# Nanobody variants against a Thermomonosporaceae MDMPI C-terminal domain-containing protein

Target, an MDMPI C-terminal domain-containing protein from Thermomonosporaceae: MDDGRTPELRLAALAAHLSARRLDVGLDSRGLRVRKAQAKGHVEDTISCRVRPEDGGRLWYFTSGGEPIAPADRVTDAAVFVLGHLAGEGR

Starting nanobody, numbered sequentially like the target: QVQLVESGGGLVQVGGSLRLSCVVSGSVSNILIMGWYRQAPGKRREMVADILSDGRTIYAGSVKGRFTISRDNAKKTSYLQMNNVKPEDTGVYYCRLGSSRQYWGQGTQVTVSS

In silico complex, binder last:
Amino acid sequence: MDDGRTPELRLAALAAHLSARRLDVGLDSRGLRVRKAQAKGHVEDTISCRVRPEDGGRLWYFTSGGEPIAPADRVTDAAVFVLGHLAGEGR
Amino acid sequence: QVQLVESGGGLVQVGGSLRLSCVVSGSVSNILIMGWYRQAPGKRREMVADILSDGRTIYAGSVKGRFTISRDNAKKTSYLQMNNVKPEDTGVYYCRLGSSRQYWGQGTQVTVSS
Repeated sequence: MDDGRTPELRLAALAAHLSARRLDVGLDSRGLRVRKAQAKGHVEDTISCRVRPEDGGRLWYFTSGGEPIAPADRVTDAAVFVLGHLAGEGR
Repeated sequence: QVQLVESGGGLVQVGGSLRLSCVVSGSVSNILIMGWYRQAPGKRREMVADILSDGRTIYAGSVKGRFTISRDNAKKTSYLQMNNVKPEDTGVYYCRLGSSRQYWGQGTQVTVSS
């Protein structure tokens, strides 16, 4: 059993990595809210963590649009994605 | 200025085979994931296959054993080999690239005829 790697713990790990990179983060029952201030307002998203059935029960991070980011055991890759996602999403 | 260009779509007979290609043009560093998604009329877009940077592949249950995703890093290309196609495989197939951003192609139509 790998139950020690719950979605909540995985979101907390991602939050710590993003907070260390100066993003405004907030964890609640709906997921991990991430926000980056900009010259005119802010950019934000809510990251979820859930089982991806197609990947053998592994946990993954997803954007609010449901797009898969990375397996949750690759938290550093996920953090890089989220930073780029917030920086470039507003195109 | 990154573009994803799909090719290889078209009409294919039930039980037949088709190979889709997705070429990445432009400068992209740190490609984490390449994938294929599809959307049938009146349905939501669904994942078909993903291939991770470490080579691990992930398939939707409906295509496992019939479709194979692969990537050629030198050509910055992903391939979806579709074998033993079924009518339910009909739809628009979109290439996906995950790096520091998400990129999507414009889609290529696959139509499975009986």

All structures and changes in binding here are predictions, not measurements.

## R56S

With R56S in place, the binder is predicted to bind worse. In the parent, the starting design, CDR2's Arg56 forms a salt bridge with target Asp55 and lies against target Arg58 despite their like charges. Serine is short and neutral, so losing that bridge is a likely cost, although the variant gives no reliable complex to inspect.

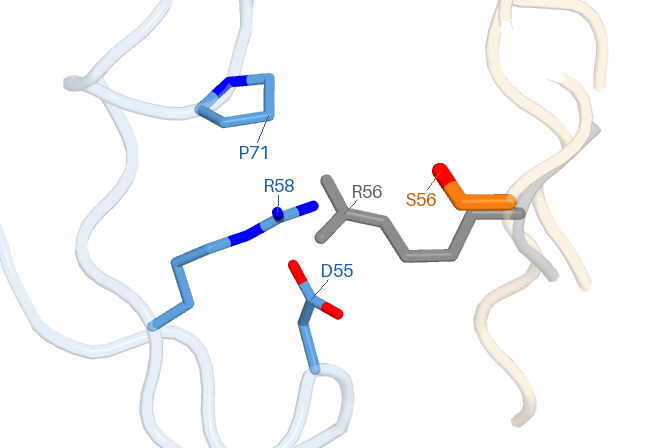
R56S near target Asp55, Arg58 and Pro71, with the old side chain gray, the new one orange and target residues blue. Only one of the repeated predictions is pictured each time, with dashes for its possible hydrogen bonds; some don't hold up in repeat predictions, and the text doesn't count them.

## N30L, L52R and R56P

Set against the parent, this variant shows inferior predicted binding, and its placement is uncertain. Binder Asn30 has no consistent target contact to lose, but Leu52 rests on target Trp60. Arginine puts a charge at that hydrophobic contact, while proline removes the Arg56 salt bridge and constrains CDR2. No single change can be blamed.

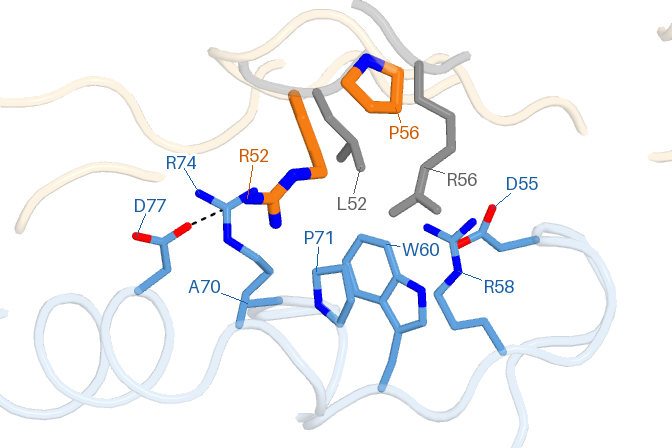
L52R and R56P with target Asp55, Arg58, Trp60, Pro71, Arg74 and Asp77.

## I33S

Carrying I33S, the binder forms a weaker modelled interaction than the parent. Ile33 in CDR1 also leans on Trp60, in a target strand. No dependable complex emerges with serine, which is probably too small and polar to cover the indole ring.

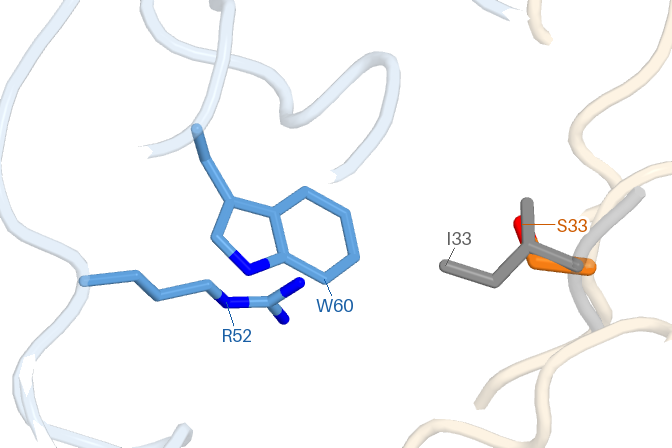
I33S beside target Arg52 and Trp60.

## D50K, L52Y and S99Q

This variant's predicted affinity is far lower than the parent's, with no settled binding mode. Binder Asp50 pairs with target Arg52, so lysine would turn attraction into repulsion. Tyrosine adds bulk beside target Trp60, and glutamine replaces a CDR3 serine that only grazes target Phe81. The charge reversal is a plausible cause but is not tested alone.

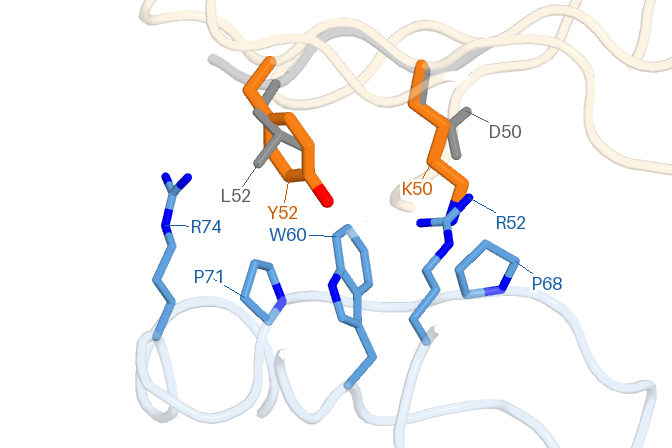
D50K and L52Y laid onto the parent's pose, near target Arg52, Trp60, Pro68, Pro71 and Arg74.

## L32V, Y59R and R101V

With the parent as baseline, these changes lower predicted affinity and leave the docking unresolved. Binder Leu32 sits against target Asp77, which the shorter valine may not reach. Binder Tyr59 only brushes target Glu54, as Arg101 does target Gly84 and Gly88. The three effects cannot be separated.

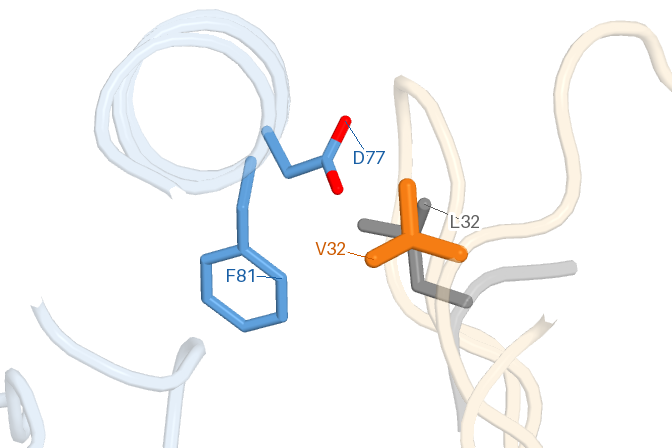
L32V with target Asp77 and Phe81.

## L52F

L52F makes computed binding weaker. Phenylalanine keeps this CDR2 position hydrophobic, yet the variant finds no convincing fit. The space beside target Trp60 may suit a branched aliphatic side chain better than a larger, rigid ring.

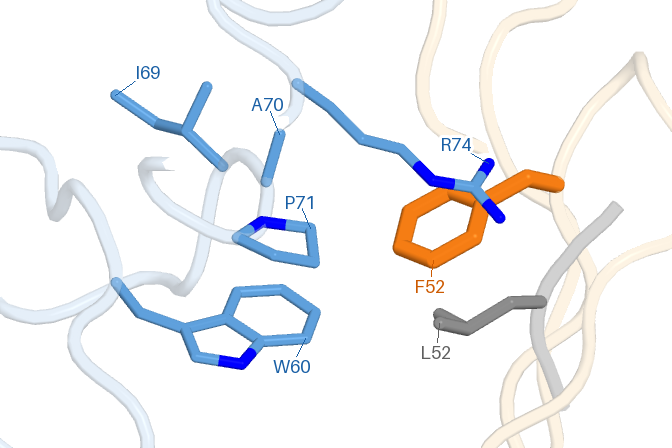
L52F among target Trp60, Ile69, Ala70, Pro71 and Arg74.

## R56K

With R56K in place, the binder plausibly binds worse, and no trustworthy complex is predicted. Lysine keeps the positive charge, so charge alone seems insufficient. Arginine's reach and flat guanidinium group may be what let it pair with target Asp55 while lying against target Arg58.

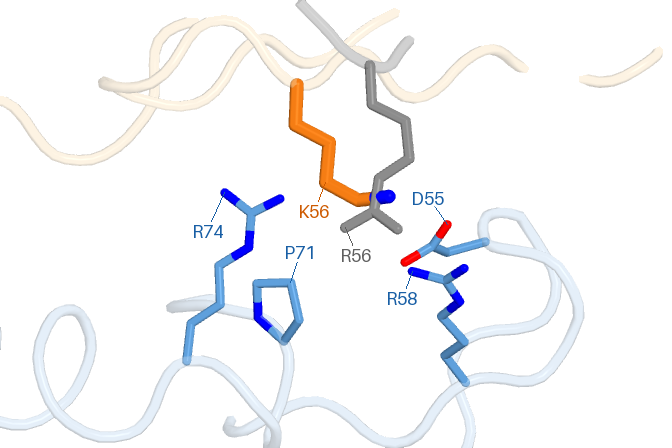
R56K near target Asp55, Arg58, Pro71 and Arg74.

## I33M, G98L and S99E

Compared with the parent, this variant has superior predicted binding. Binder Met33 keeps isoleucine's contact with target Trp60 and also reaches Pro68. In CDR3, Gly98 has no stable contact, whereas Leu98 nestles against target Ile69 and Phe81. Binder Glu99, like serine, only skims Phe81.

Elsewhere, binder Leu52 gains contact with target Pro71 and Arg101 with target Gly88, while Arg56 stops resting on target Arg58. Broader hydrophobic coverage probably explains the gain, though no change is isolated. This variant becomes the parent.

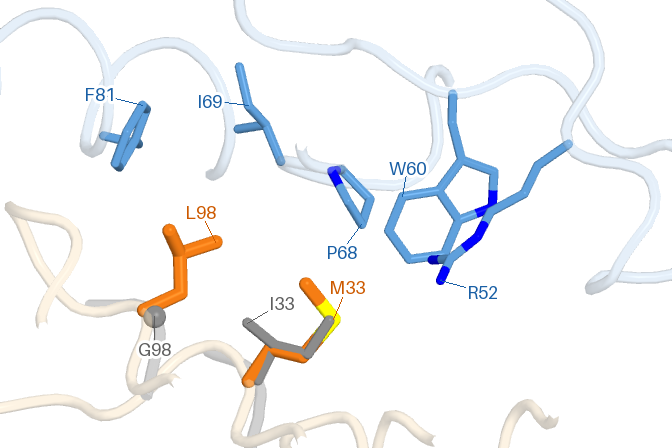
I33M and G98L with target Arg52, Trp60, Pro68, Ile69 and Phe81.

## S53I, Y59R and E99D

Carrying these changes, the binder is expected to interact more weakly than the parent. Binder Ser53, hydrogen-bonded to target Arg74 in the starting design, touches it only lightly in this parent, and isoleucine loses even that. Binder Arg59 and Asp99 keep their predecessors' marginal contacts with target Glu54 and Phe81. Such small differences do not clearly explain the decline.

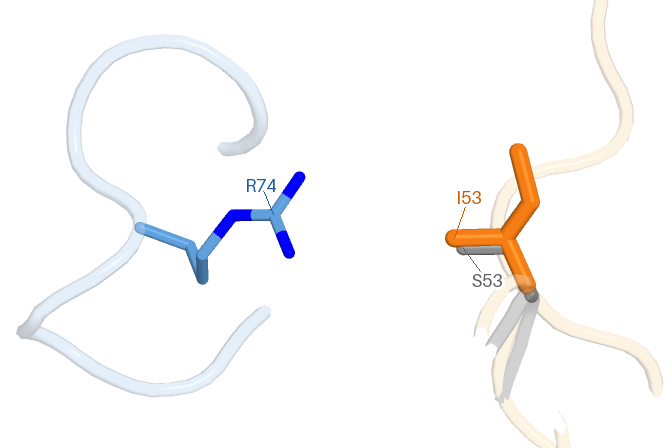
S53I beside target Arg74.

## M33R, R96Y and S100R

The variant's modelled affinity is lower than the parent's, and the binder shifts on the target. Binder Arg33 trades methionine's contacts with target Trp60 and Pro68 for a hydrogen bond to the Ile69 backbone. In CDR3, Arg96 lies against target Pro68 and hydrogen-bonds to its backbone, while Tyr96 makes no lasting contact. Binder Arg100 loses Ser100's main-chain hydrogen bond with target His85 and merely grazes Val80.

The shifted binder gains a salt bridge from Arg45 to target Glu67 and a Leu98 contact with target Val80. However, Leu52 leaves target Trp60, Leu98 leaves Ile69 and Arg101 leaves Gly88. The new contacts apparently do not repay these losses.

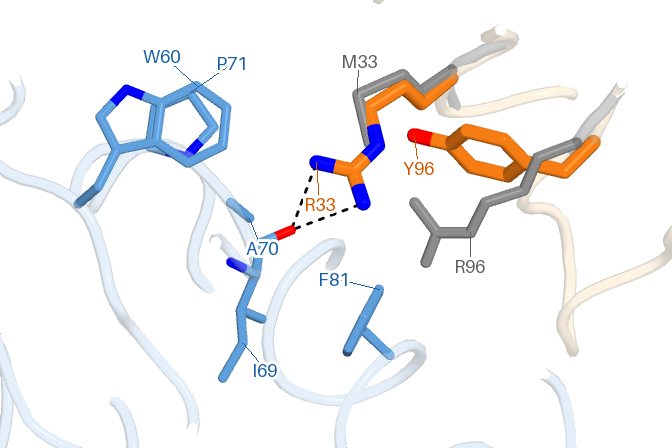
M33R and R96Y, with the parent laid onto the new pose, near target Trp60, Ile69, Ala70, Pro71 and Phe81.

## R56Y

Relative to the parent, R56Y sharply lowers predicted affinity and yields no reliable complex. Tyrosine offers a flat surface but cannot form a salt bridge with target Asp55. Together with the serine and lysine results, this suggests that both arginine's charge and its shape matter.

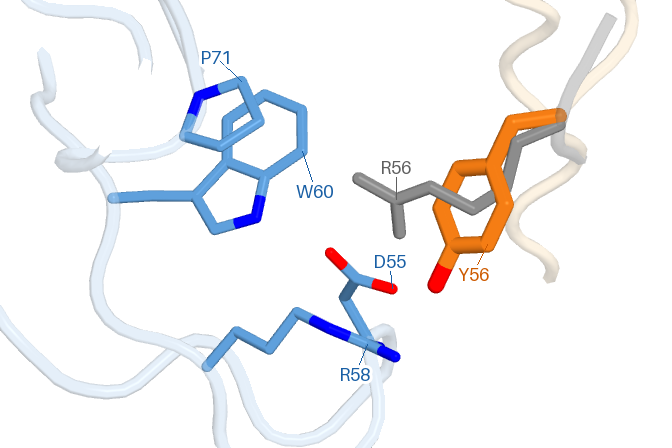
R56Y laid onto the parent's pose, with target Asp55, Arg58, Trp60 and Pro71.

## R96D

R96D makes predicted binding much weaker, leaving the binder's position undetermined. Aspartate cannot donate arginine's hydrogen bond to the target Pro68 backbone. It would also bring a negative charge near target Glu67.

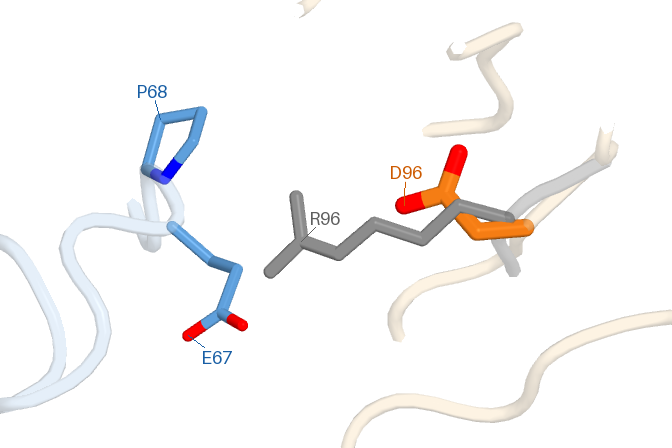
R96D laid onto the parent's pose, beside target Glu67 and Pro68.

## L52F

With L52F in the current parent, the binder is predicted to bind far worse, again without a credible fit. Binder Leu52 now contacts both Trp60 and Pro71 of the target, plausibly leaving little room for a ring. Phenylalanine is thus disfavored in both backgrounds.

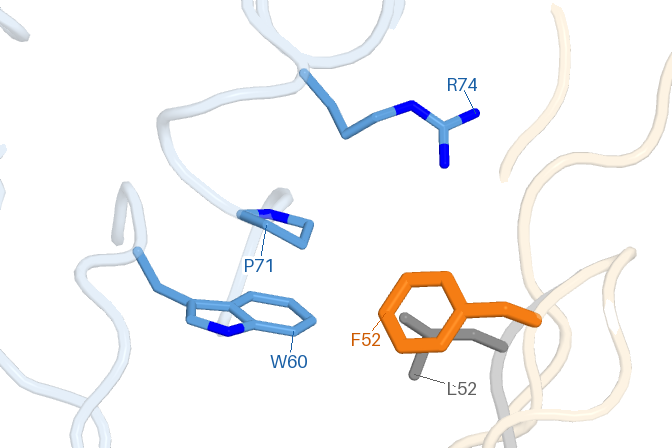
L52F with target Trp60, Pro71 and Arg74.

## E99S

Set against the parent, the E99S variant shows superior computed binding. Both side chains only brush target Phe81, so the contacts do not explain the gain. Restoring serine does suggest that the earlier improvement came from I33M, G98L or both, rather than from S99E. This variant becomes the parent.

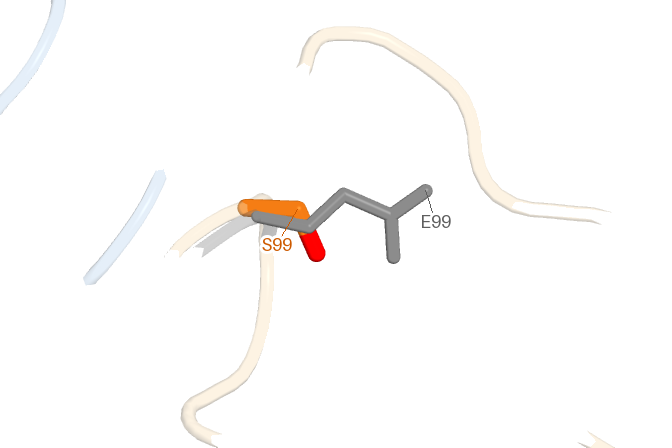
E99S, with no target residue close enough to be drawn.

## R101G

Carrying R101G, the binder forms a stronger predicted interaction than the parent. Arginine rests on target Gly88, while glycine only lightly touches target Phe81, His85, Glu89 and Gly90. The gains appear next door: binder Ser100 hydrogen-bonds to target Glu89, Gln102 forms a main-chain hydrogen bond with target Arg91, and Tyr103 bonds to the target Gly90 backbone. Removing the bulky side chain probably lets the target's C-terminal tail settle along CDR3. The change is kept.

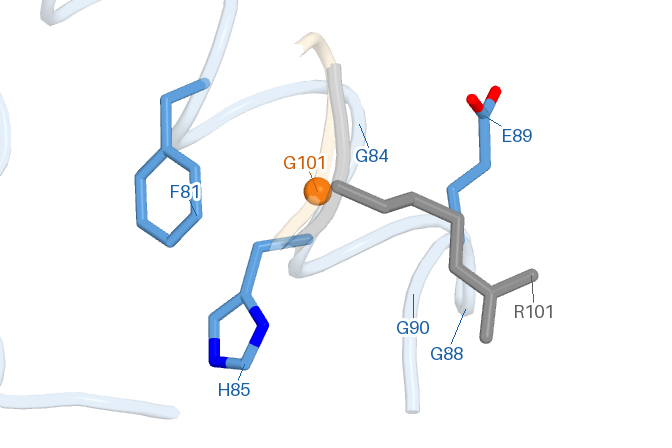
R101G among target Phe81, Gly84, His85, Gly88, Glu89 and Gly90.

## R96L

The R96L variant's expected affinity is far lower than the parent's, and no dependable complex forms. Leucine could offer target Pro68 a nonpolar surface, but its side chain cannot donate a hydrogen bond. Because neutral leucine fares badly too, repulsion alone is unlikely to explain the aspartate result. Arginine's reach to the Pro68 backbone seems important.

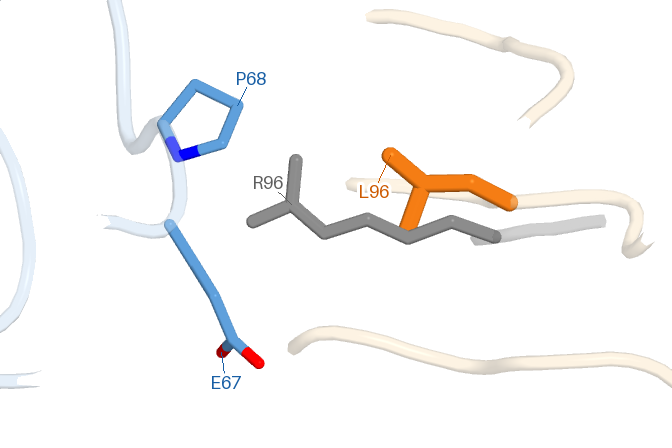
R96L beside target Glu67 and Pro68.

## The resulting design

The best design carries I33M, G98L and R101G, with position 99 back to serine. Its predicted binding is far better than the starting design's, and its interface is modelled with confidence.

Final sequence: QVQLVESGGGLVQVGGSLRLSCVVSGSVSNILMMGWYRQAPGKRREMVADILSDGRTIYAGSVKGRFTISRDNAKKTSYLQMNNVKPEDTGVYYCRLLSSGQYWGQGTQVTVSS

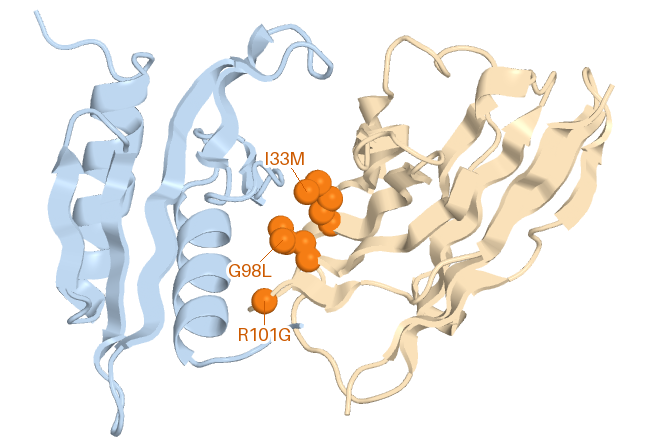
The final complex, with the target pale blue, the binder pale orange and side chains that differ from the start as orange spheres.

## What this target wants

The predictions favor nonaromatic, hydrophobic side chains over the target's Trp60, Pro68, Ile69, Pro71 and Phe81, supplied by binder Met33, Leu52 and Leu98. Binder Ile58 also covers Trp60 and Leu32 meets target Asp77, though neither is changed alone.

Around this patch, they favor matched charges: binder Asp50 with target Arg52, binder Asp54 with target Arg74, and binder Arg56 with target Asp55. Binder Arg96 holds the target Pro68 backbone, and no tested replacement for either binder arginine does as well. In CDR3, serine at 99 and glycine at 101 are preferred, with Ser100, Gln102 and Tyr103 hydrogen-bonding to the target's tail.

The predictions argue against serine at binder position 33, a ring at 52, glutamate at 99, arginine at 101, and replacing Arg56 or Arg96. Reversing the charge at 50 and placing arginine at 33 or 52 also look unfavorable, but that evidence comes only from combined changes.